# Substitutions in a minibinder against an FBP domain-containing protein

Target, an FBP domain-containing protein from Actinomycetes: MQPLSDADIRSSFINASKGDVKRMTLPPDLAATKWDDLDFLGWTDPKVPNRSYIVAPEAESLVGIMLRSTVGGRRTQMCGICLTTHTGGGVSLFSARKAGVAGRDGNTVGMYMCTDLMCSLYARGKKIPTLGNRYREELQVDDKVGRLVENLAAFIANIRG

Starting binder, 63 residues: DEKLFEAVFRVALKYGSGKAVNQANEVLDKVLDEGLSFEEALEKVDMSEEKKKDFRKAWKEVQ

The two are predicted to dock like this:
């Protein structure tokens, strides 16, 4: 993906208040990020536990999603974005408020995702799950990336309502 | 538990979607955390009858 500025990130969010976006702590090494390896930027707020963020390309623009993670299970689970299998808390259940009125009424969308939000690296084989990849697939990287992008787009569409 | 994981993640990989992954993880949670049978878990997770048949087939195949 293309490099993102602070302003690009903060203006992209569809399910967060102006105050939440203003107080959001960006990743500490945004300038050193390897953008060519990413299909989306994902991080956990270093100052607010269990609050995470995703910023992804959407057509010719950006979409930002604020997430909460629940205290996750420690069993083998699969990421719903990249389909990487993890053990030992490597998958968390994230929830996002829906955009607009539905979100203000408390409606949310849930997704099991890589706890570290490094789905793009797992899909490219640039990061390996802690206990190895238990469920081998014979897909090329481009097919895994395509699937990742499709699953992320579907999740975002559910948030938009 | 290994057979259960193989069955549900085989179906999730067949569909390749985040929805199928969420459904597979929900079945796991119901069996392992709530103590339901595999069939009871399938009836409580929102999915098509076609997808339930795929989960049942995978479960039978790993026995």
């Amino acid at each position: 993906m293309q490099p993102l500025s602070d302003a690009d990130i903060r203006s992209s969010f569809i399910n967060a208040s102006k105050g939440d976006v203003k107080r959001m702590t960006l990743p500490p090494d945004l300038a050193a990020t390897k953008w060519d390896d990413l299909d989306f930027l994902g991080w956990t707020d270093p100052k607010v536990p269990n609050r995470s963020y995703i910023v992804a390309p959407e057509a010719e623009s950006l979409v930002g999603i604020m997430l909460r993670s629940t205290v996750g299970g420690r069993r083998t689970q699969m990421c719903g974005i990249c389909l990487t299998t993890h053990t030992g808390g490597g998958v968390s259940l994230f929830s996002a408020r829906k955009a607009g009125v539905a979100g203000r009424d408390g409606n949310t969308v849930g997704m099991y995702m890589c706890t570290d939000l490094m789905c793009s690296l797992y899909a490219r084989g640039k990061k390996i799950p802690t206990l190895g990849n238990r469920y081998r697939e014979e897909l090329q990287v481009d097919d895994k990336v395509g699937r990742l992008v499709e699953n992320l787009a579907a999740f975002i569409a559910n948030i938009r309502g | 538990d290994e057979k259960l994981f193989e069955a549900v993640f085989r179906v999730a990989l067949k569909y390749g979607s985040g929805k199928a992954v969420n459904q597979a993880n929900e079945v796991l949670d119901k069996v392992l955390d709530e103590g339901l049978s595999f069939e009871e878990a399938l009836e409580k997770v929102d999915m098509s009858e076609e997808k339930k048949k795929d989960f049942r087939k995978a479960w039978k195949e790993v026995q």

The site spans target strands (Q77, M78, L83, T85, G110, M111, Y112), loops (R75, T76, G80, Y135, E137) and helical N151. The binder meets it mainly with helices 1 and 2. Residues numbered 75 or higher are the target's, and lower numbers are the binder's.

All structures and binding outcomes here are computed, and none has been measured. Each design is built on, and compared with, the incumbent, the best design so far.

## F5->Y, S17->T and A20->V

Are these substitutions likely to harm binding?

Result: No, they are likely beneficial, and this design becomes the incumbent.

In helix 1, F5 lies against target R75 and T76, whereas Y5 keeps only T76. Loop residue 17 still grazes G80 and N151, and position 20 in helix 2 has no lasting target contact. The contacts do not explain the gain.

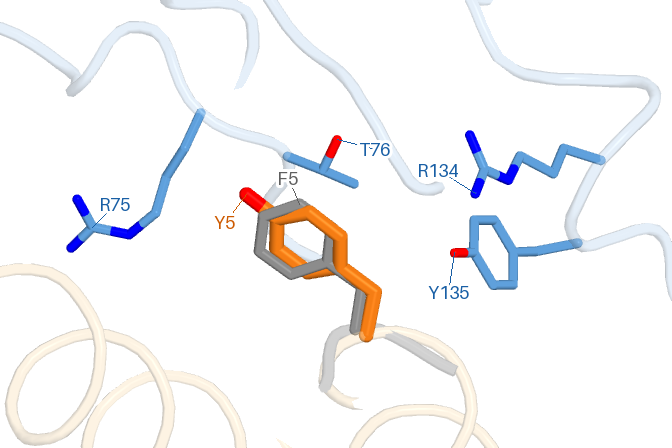
F5->Y beside target R75, T76, R134 and Y135, with the old side chain gray, the new one orange and target residues blue. In every panel, a dashed line is a polar contact in that particular model; some don't hold up in repeat predictions, and the text doesn't count them.

## E6->Q and L13->F

Is this design predicted to bind less well than the incumbent?

Result: No, it is predicted to bind better and takes over as incumbent.

In helix 1, F13 keeps leucine's contacts with target M78, L83 and E137 and also reaches Y135. Binder E2 and Y5 now engage Y135 too, while position 6 still only brushes it. Fuller packing around this tyrosine may outweigh the lost backbone hydrogen bond from G18 to N151.

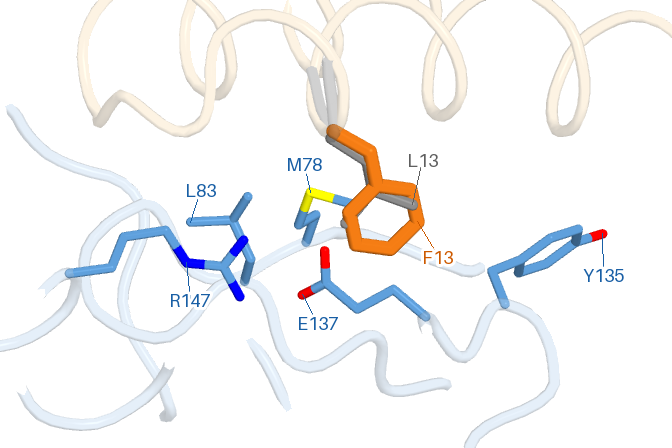
L13->F with target M78, L83, Y135, E137 and R147.

## V21->Y and D29->H

Keep or toss, going by predicted binding?

Result: Toss; predicted binding worsens greatly.

In the incumbent's helix 2, V21 nestles against target M78, G80 and L83, while D29 forms a salt bridge with R75 and a hydrogen bond with Y112. The new design has no reliable placement on the target. Tyrosine may be too bulky for valine's niche, though histidine could contribute.

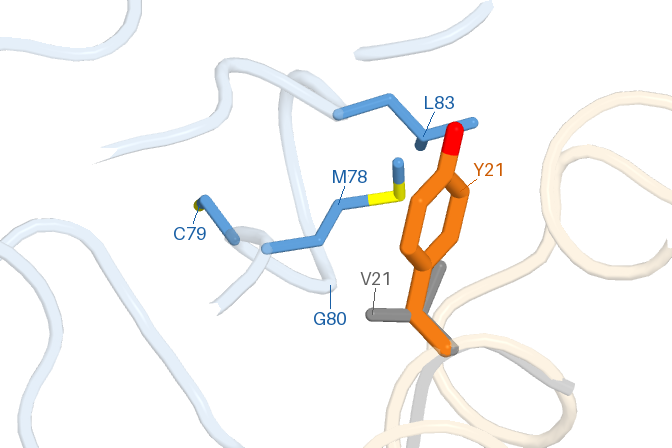
V21->Y, overlaid on the earlier design's pose, with target M78, C79, G80 and L83.

## F9->S, V21->I and N22->K

Should we expect these substitutions to leave binding intact, or change it?

Result: Expect a large change for the worse.

F9, in helix 1, spans target T76, Q77, M78, T85 and Y135, but serine only grazes M78. In helix 2, K22 lacks asparagine's hydrogen bonds to the backbone of G110 and Y112. I21 keeps valine's partners, so the other two substitutions are the likelier causes.

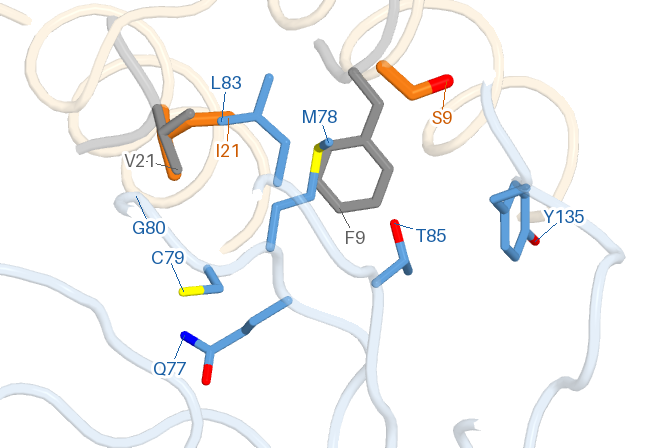
V21->I and F9->S with target Q77, M78, C79, G80, L83, T85 and Y135.

## Y5->N, A12->M and D33->R

How does this design fare against the target in the prediction?

Result: It fares far worse than the incumbent.

N5 loses tyrosine's packing on target T76 and Y135 and its hydrogen bond to the T76 backbone. M12, in helix 1, touches M78 as alanine does. In helix 2, R33 replaces the salt bridge to R75 with no stable contact. That charge reversal is a plausible cause, but it is not tested alone.

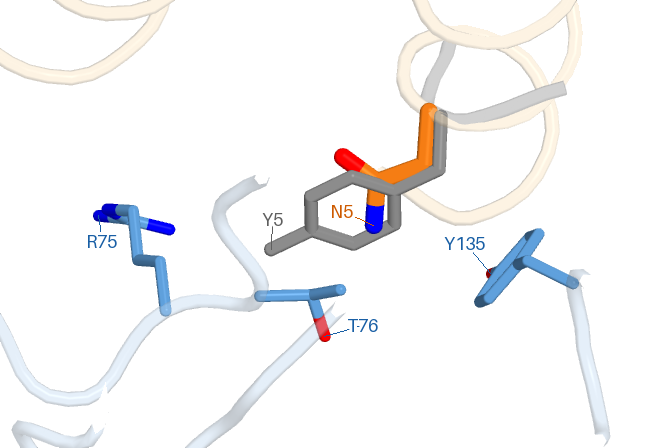
Y5->N with target R75, T76 and Y135.

## F13->A and N25->S

Is this pair predicted to harm or help the complex?

Result: It is predicted to be very harmful.

Alanine gives up F13's packing against target M78, L83, Y135 and E137, probably leaving a hydrophobic gap. In helix 2, S25 still touches Y112 but trades asparagine's hydrogen bond to the M78 backbone for one to Q77. Either loss could matter.

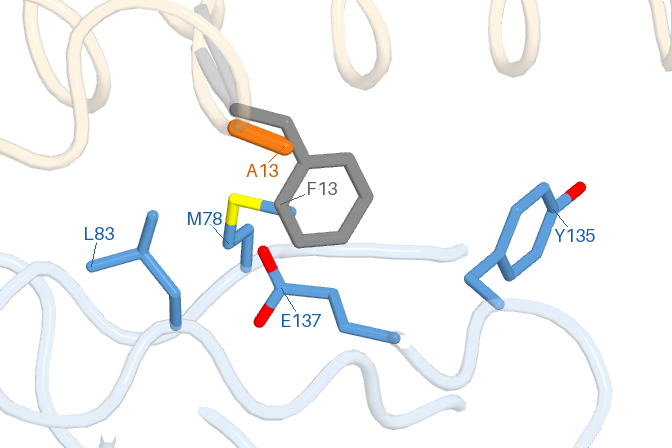
F13->A with target M78, L83, Y135 and E137.

## A12->R and N22->G

Are these substitutions likely to be harmful to binding?

Result: Yes, likely very harmful.

No dependable bound arrangement emerges. Arginine puts a long, charged side chain where A12 rests on target M78. Glycine removes the amide with which N22 bonds to the target backbone, and may also destabilize helix 2.

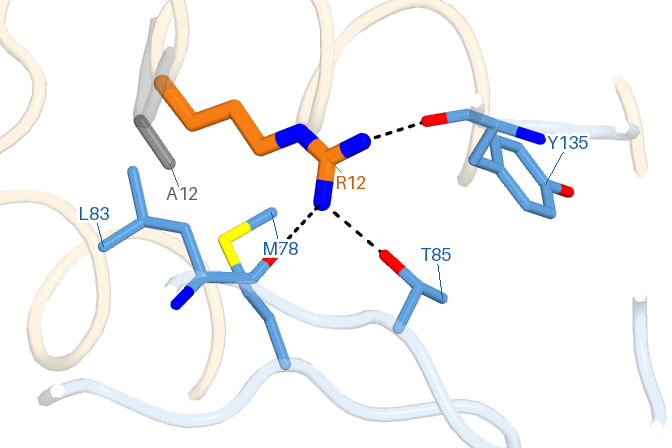
A12->R with target M78, L83, T85 and Y135.

## V21->A and D29->N

Is this design expected to bind less well than the incumbent?

Result: No, about as well, so the incumbent stays.

A21 keeps target M78 but no longer reaches G80 or L83. N29 loses the R75 salt bridge and hydrogen-bonds to Q77 and Y112. Binder E26 also engages Y112, and G18 regains its bond to N151. Gains and losses may cancel.

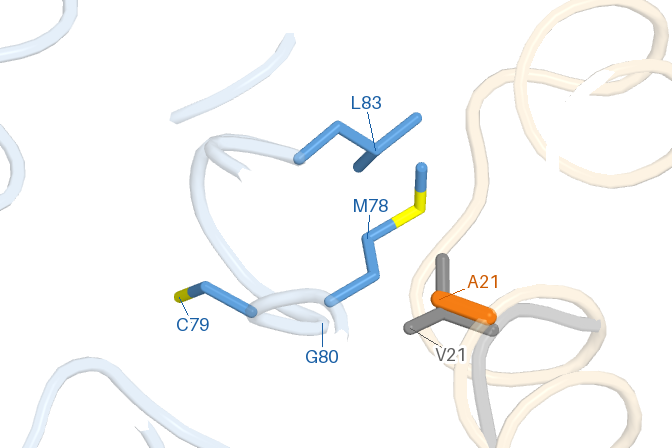
V21->A with target M78, C79, G80 and L83.

## F13->W, N22->M and E26->N

Keep or toss, as far as modelled binding goes?

Result: Toss; modelled binding worsens.

W13 keeps phenylalanine's partners, reaches target R136, and hydrogen-bonds to E137 and the L83 backbone. M22 lies against M111 and Y112 but cannot make asparagine's hydrogen bonds, and the G18–G80 and D29–Y112 bonds vanish too. Position 26, in helix 2, still only skims Y112. The lost polar contacts may outweigh tryptophan's additions.

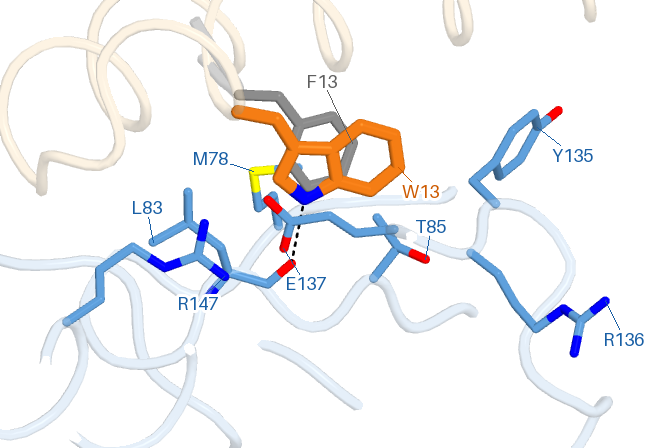
F13->W with target M78, L83, T85, Y135, R136, E137 and R147.

## Y5->L, G18->A and L32->R

Should we expect binding to hold steady or change?

Result: Expect it to change for the worse.

L5 keeps target T76 but loses Y135. Early in helix 2, A18 contacts M111 and N151, but glycine's backbone-to-backbone hydrogen bond with G80 is gone, perhaps because a side chain prevents close approach. Further along, R32 touches R75 as leucine does and bonds to the T76 backbone, but brings like charges together.

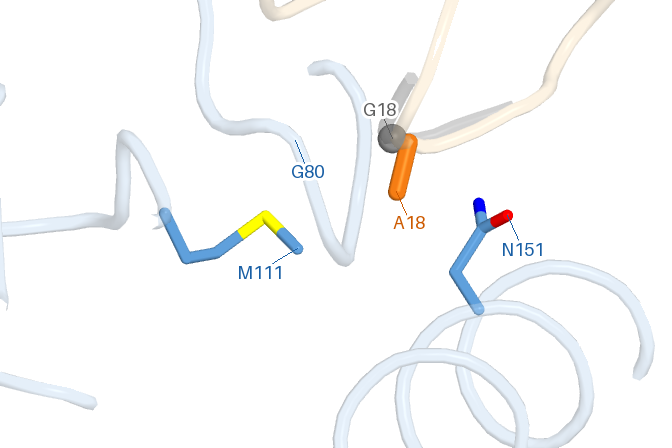
G18->A with target G80, M111 and N151.

## F9->Q and D33->N

How does this design's predicted binding compare with the incumbent's?

Result: It fares worse.

Q9 touches target M78 and hydrogen-bonds to the Y135 backbone, but covers much less of the site than the ring does. N33 replaces the R75 salt bridge with a hydrogen bond, and D29 loses its links to R75 and Y112. New contacts from Y5 to T85 apparently do not compensate.

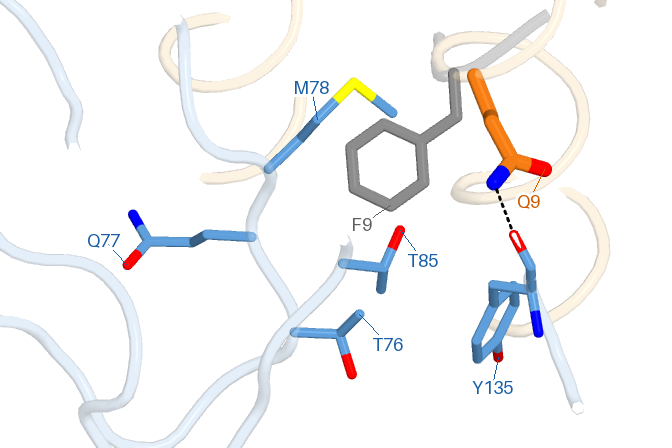
F9->Q with target T76, Q77, M78, T85 and Y135.

## G18->V and V21->T

Is this pair harmful or helpful to the modelled complex?

Result: It is strongly harmful in the model.

Like alanine, V18 contacts target M111 and N151 and loses the G80 backbone bond. The more polar T21 keeps M78 and G80 but not L83. N22, though unchanged, loses its bonds to G110 and Y112, suggesting that added bulk at position 18 displaces this end of the helix.

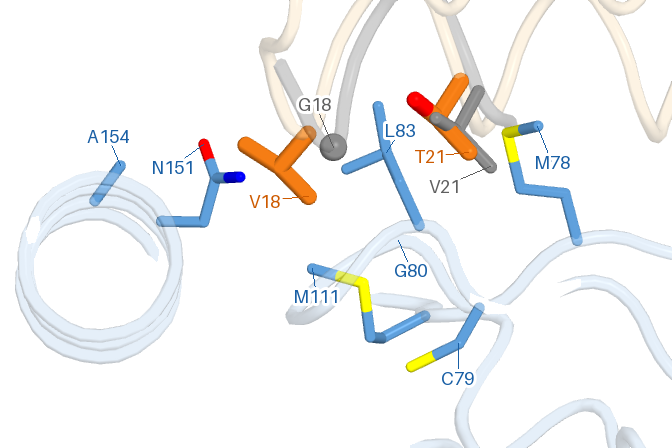
V21->T and G18->V with target M78, C79, G80, L83, M111, N151 and A154.

## D29->N and K51->V

Are these substitutions likely to hurt binding?

Result: No, they are likely beneficial, and this design becomes the incumbent.

N29 gives up the salt bridge to target R75 but keeps the Y112 hydrogen bond, and E26 now packs against and bonds to Y112. E26 does the same in the earlier N29 design, where A21 may mask a benefit. Position 51, in helix 4, makes no lasting target contact, though an indirect effect remains possible.

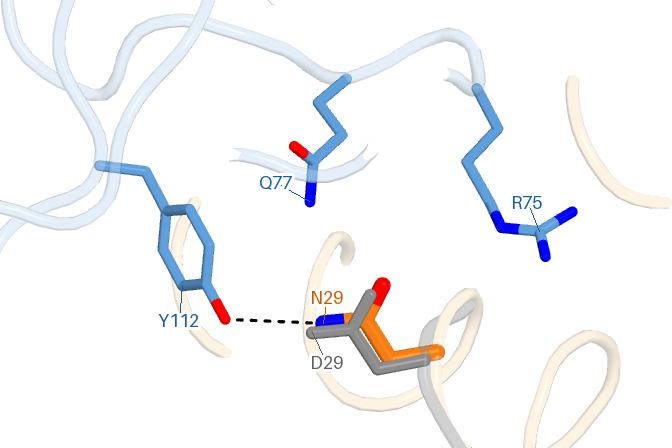
D29->N with target R75, Q77 and Y112.

## S37->T and E40->Q

Is this design predicted to bind less well than the incumbent?

Result: No, about as well, and the incumbent stays.

Position 37, in a loop, and position 40, in helix 3, have no stable target contact before or after. Binder L32 slips off target R75 with no evident cost.

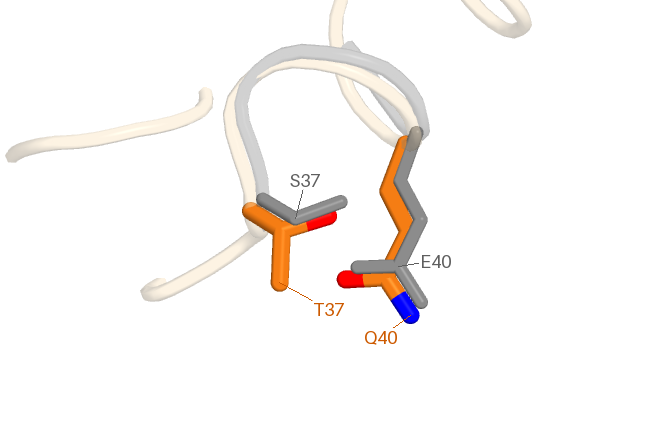
S37->T and E40->Q, with no target residue near enough to draw.

## K19->E and E61->D

Keep or toss, on predicted binding?

Result: Either; predicted binding is about the same, and the incumbent is retained.

Neither position 19 in helix 2 nor position 61 in helix 4 holds a target contact in either design, which may be why even a charge reversal is tolerated.

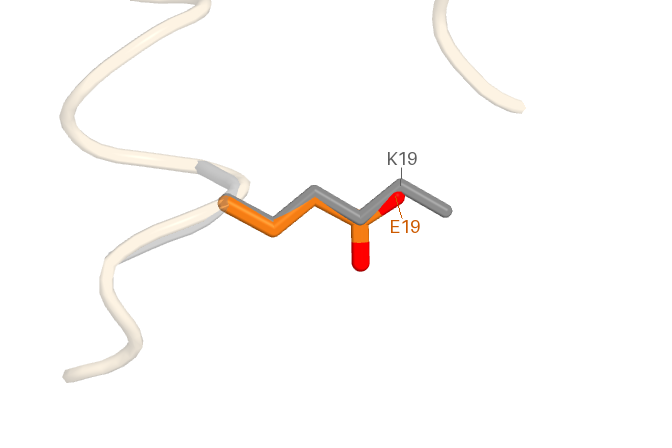
K19->E, with no target residue near enough to draw.

## Y5->D, F13->L and V21->A

Should we expect these substitutions to preserve binding or alter it?

Result: Expect them to leave it roughly intact, so the incumbent stays.

D5 only grazes target T76, R134 and Y135, L13 loses Y135, and A21 retains just M78. New contacts from the Q6 backbone to Y135 and from L28 to R75 may compensate, but the contacts do not fully explain this tolerance. Evidently Y5, F13 and V21 are not indispensable.

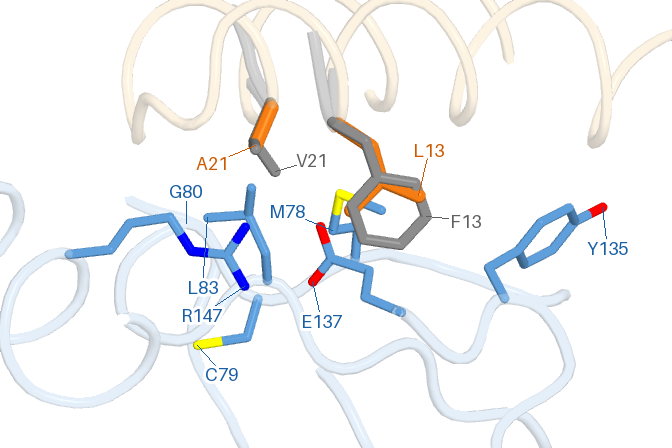
F13->L and V21->A with target M78, C79, G80, L83, Y135, E137 and R147.

## Y5->T and G16->Y

How does this design fare beside the incumbent in the prediction?

Result: It fares far worse.

T5 keeps tyrosine's partners, target T76 and Y135. In the loop after helix 1, Y16 packs against L83, E137, L139 and R147 but loses glycine's backbone hydrogen bond to N151. Since position 5 can tolerate aspartate, position 16 is the likelier cause, perhaps because the turn needs glycine's flexibility.

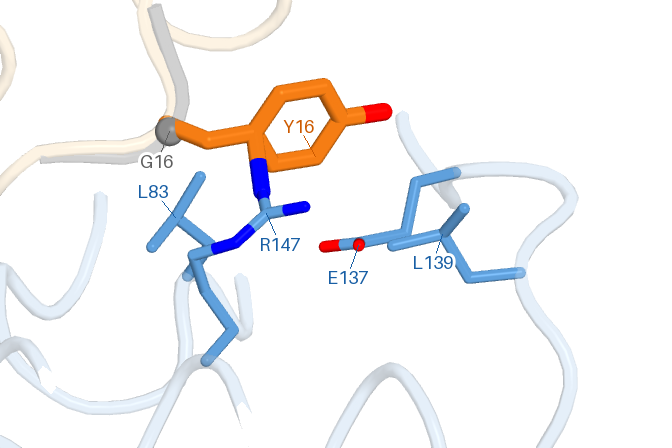
G16->Y with target L83, E137, L139 and R147.

## The final design

The best design carries F5->Y, E6->Q, L13->F, S17->T, A20->V, D29->N and K51->V. It is predicted to bind far better than the start, with a confidently modelled interface.

Final binder: DEKLYQAVFRVAFKYGTGKVVNQANEVLNKVLDEGLSFEEALEKVDMSEEVKKDFRKAWKEVQ

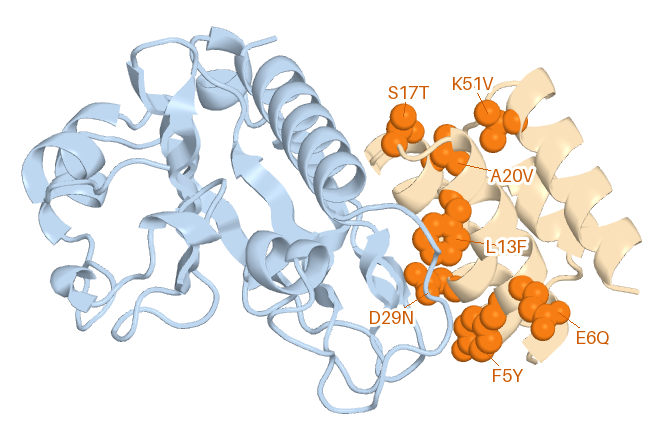
The whole final complex, with the target pale blue, the binder pale orange and side chains that differ from the start as orange spheres.

## What the target wants

Because substitutions always come in groups, preferences at single positions are inferences. The predictions favor hydrophobic cover over target M78, L83 and Y135: phenylalanine at binder position 9, phenylalanine or leucine at 13, alanine at 12, and valine or alanine at 21. Y5 adds packing at the edge but appears replaceable.

They also favor hydrogen bonds to the target backbone, from N22 to G110 and Y112, from N25 to M78, and from G18 to G80. G16 bonds to N151, E26 and N29 engage Y112, and D33 pairs with R75.

The predictions disfavor designs with side chains at 16 or 18, small or polar residues at 9, alanine at 13, bulk at 12 or 21, replacements for N22, or positive charge facing R75.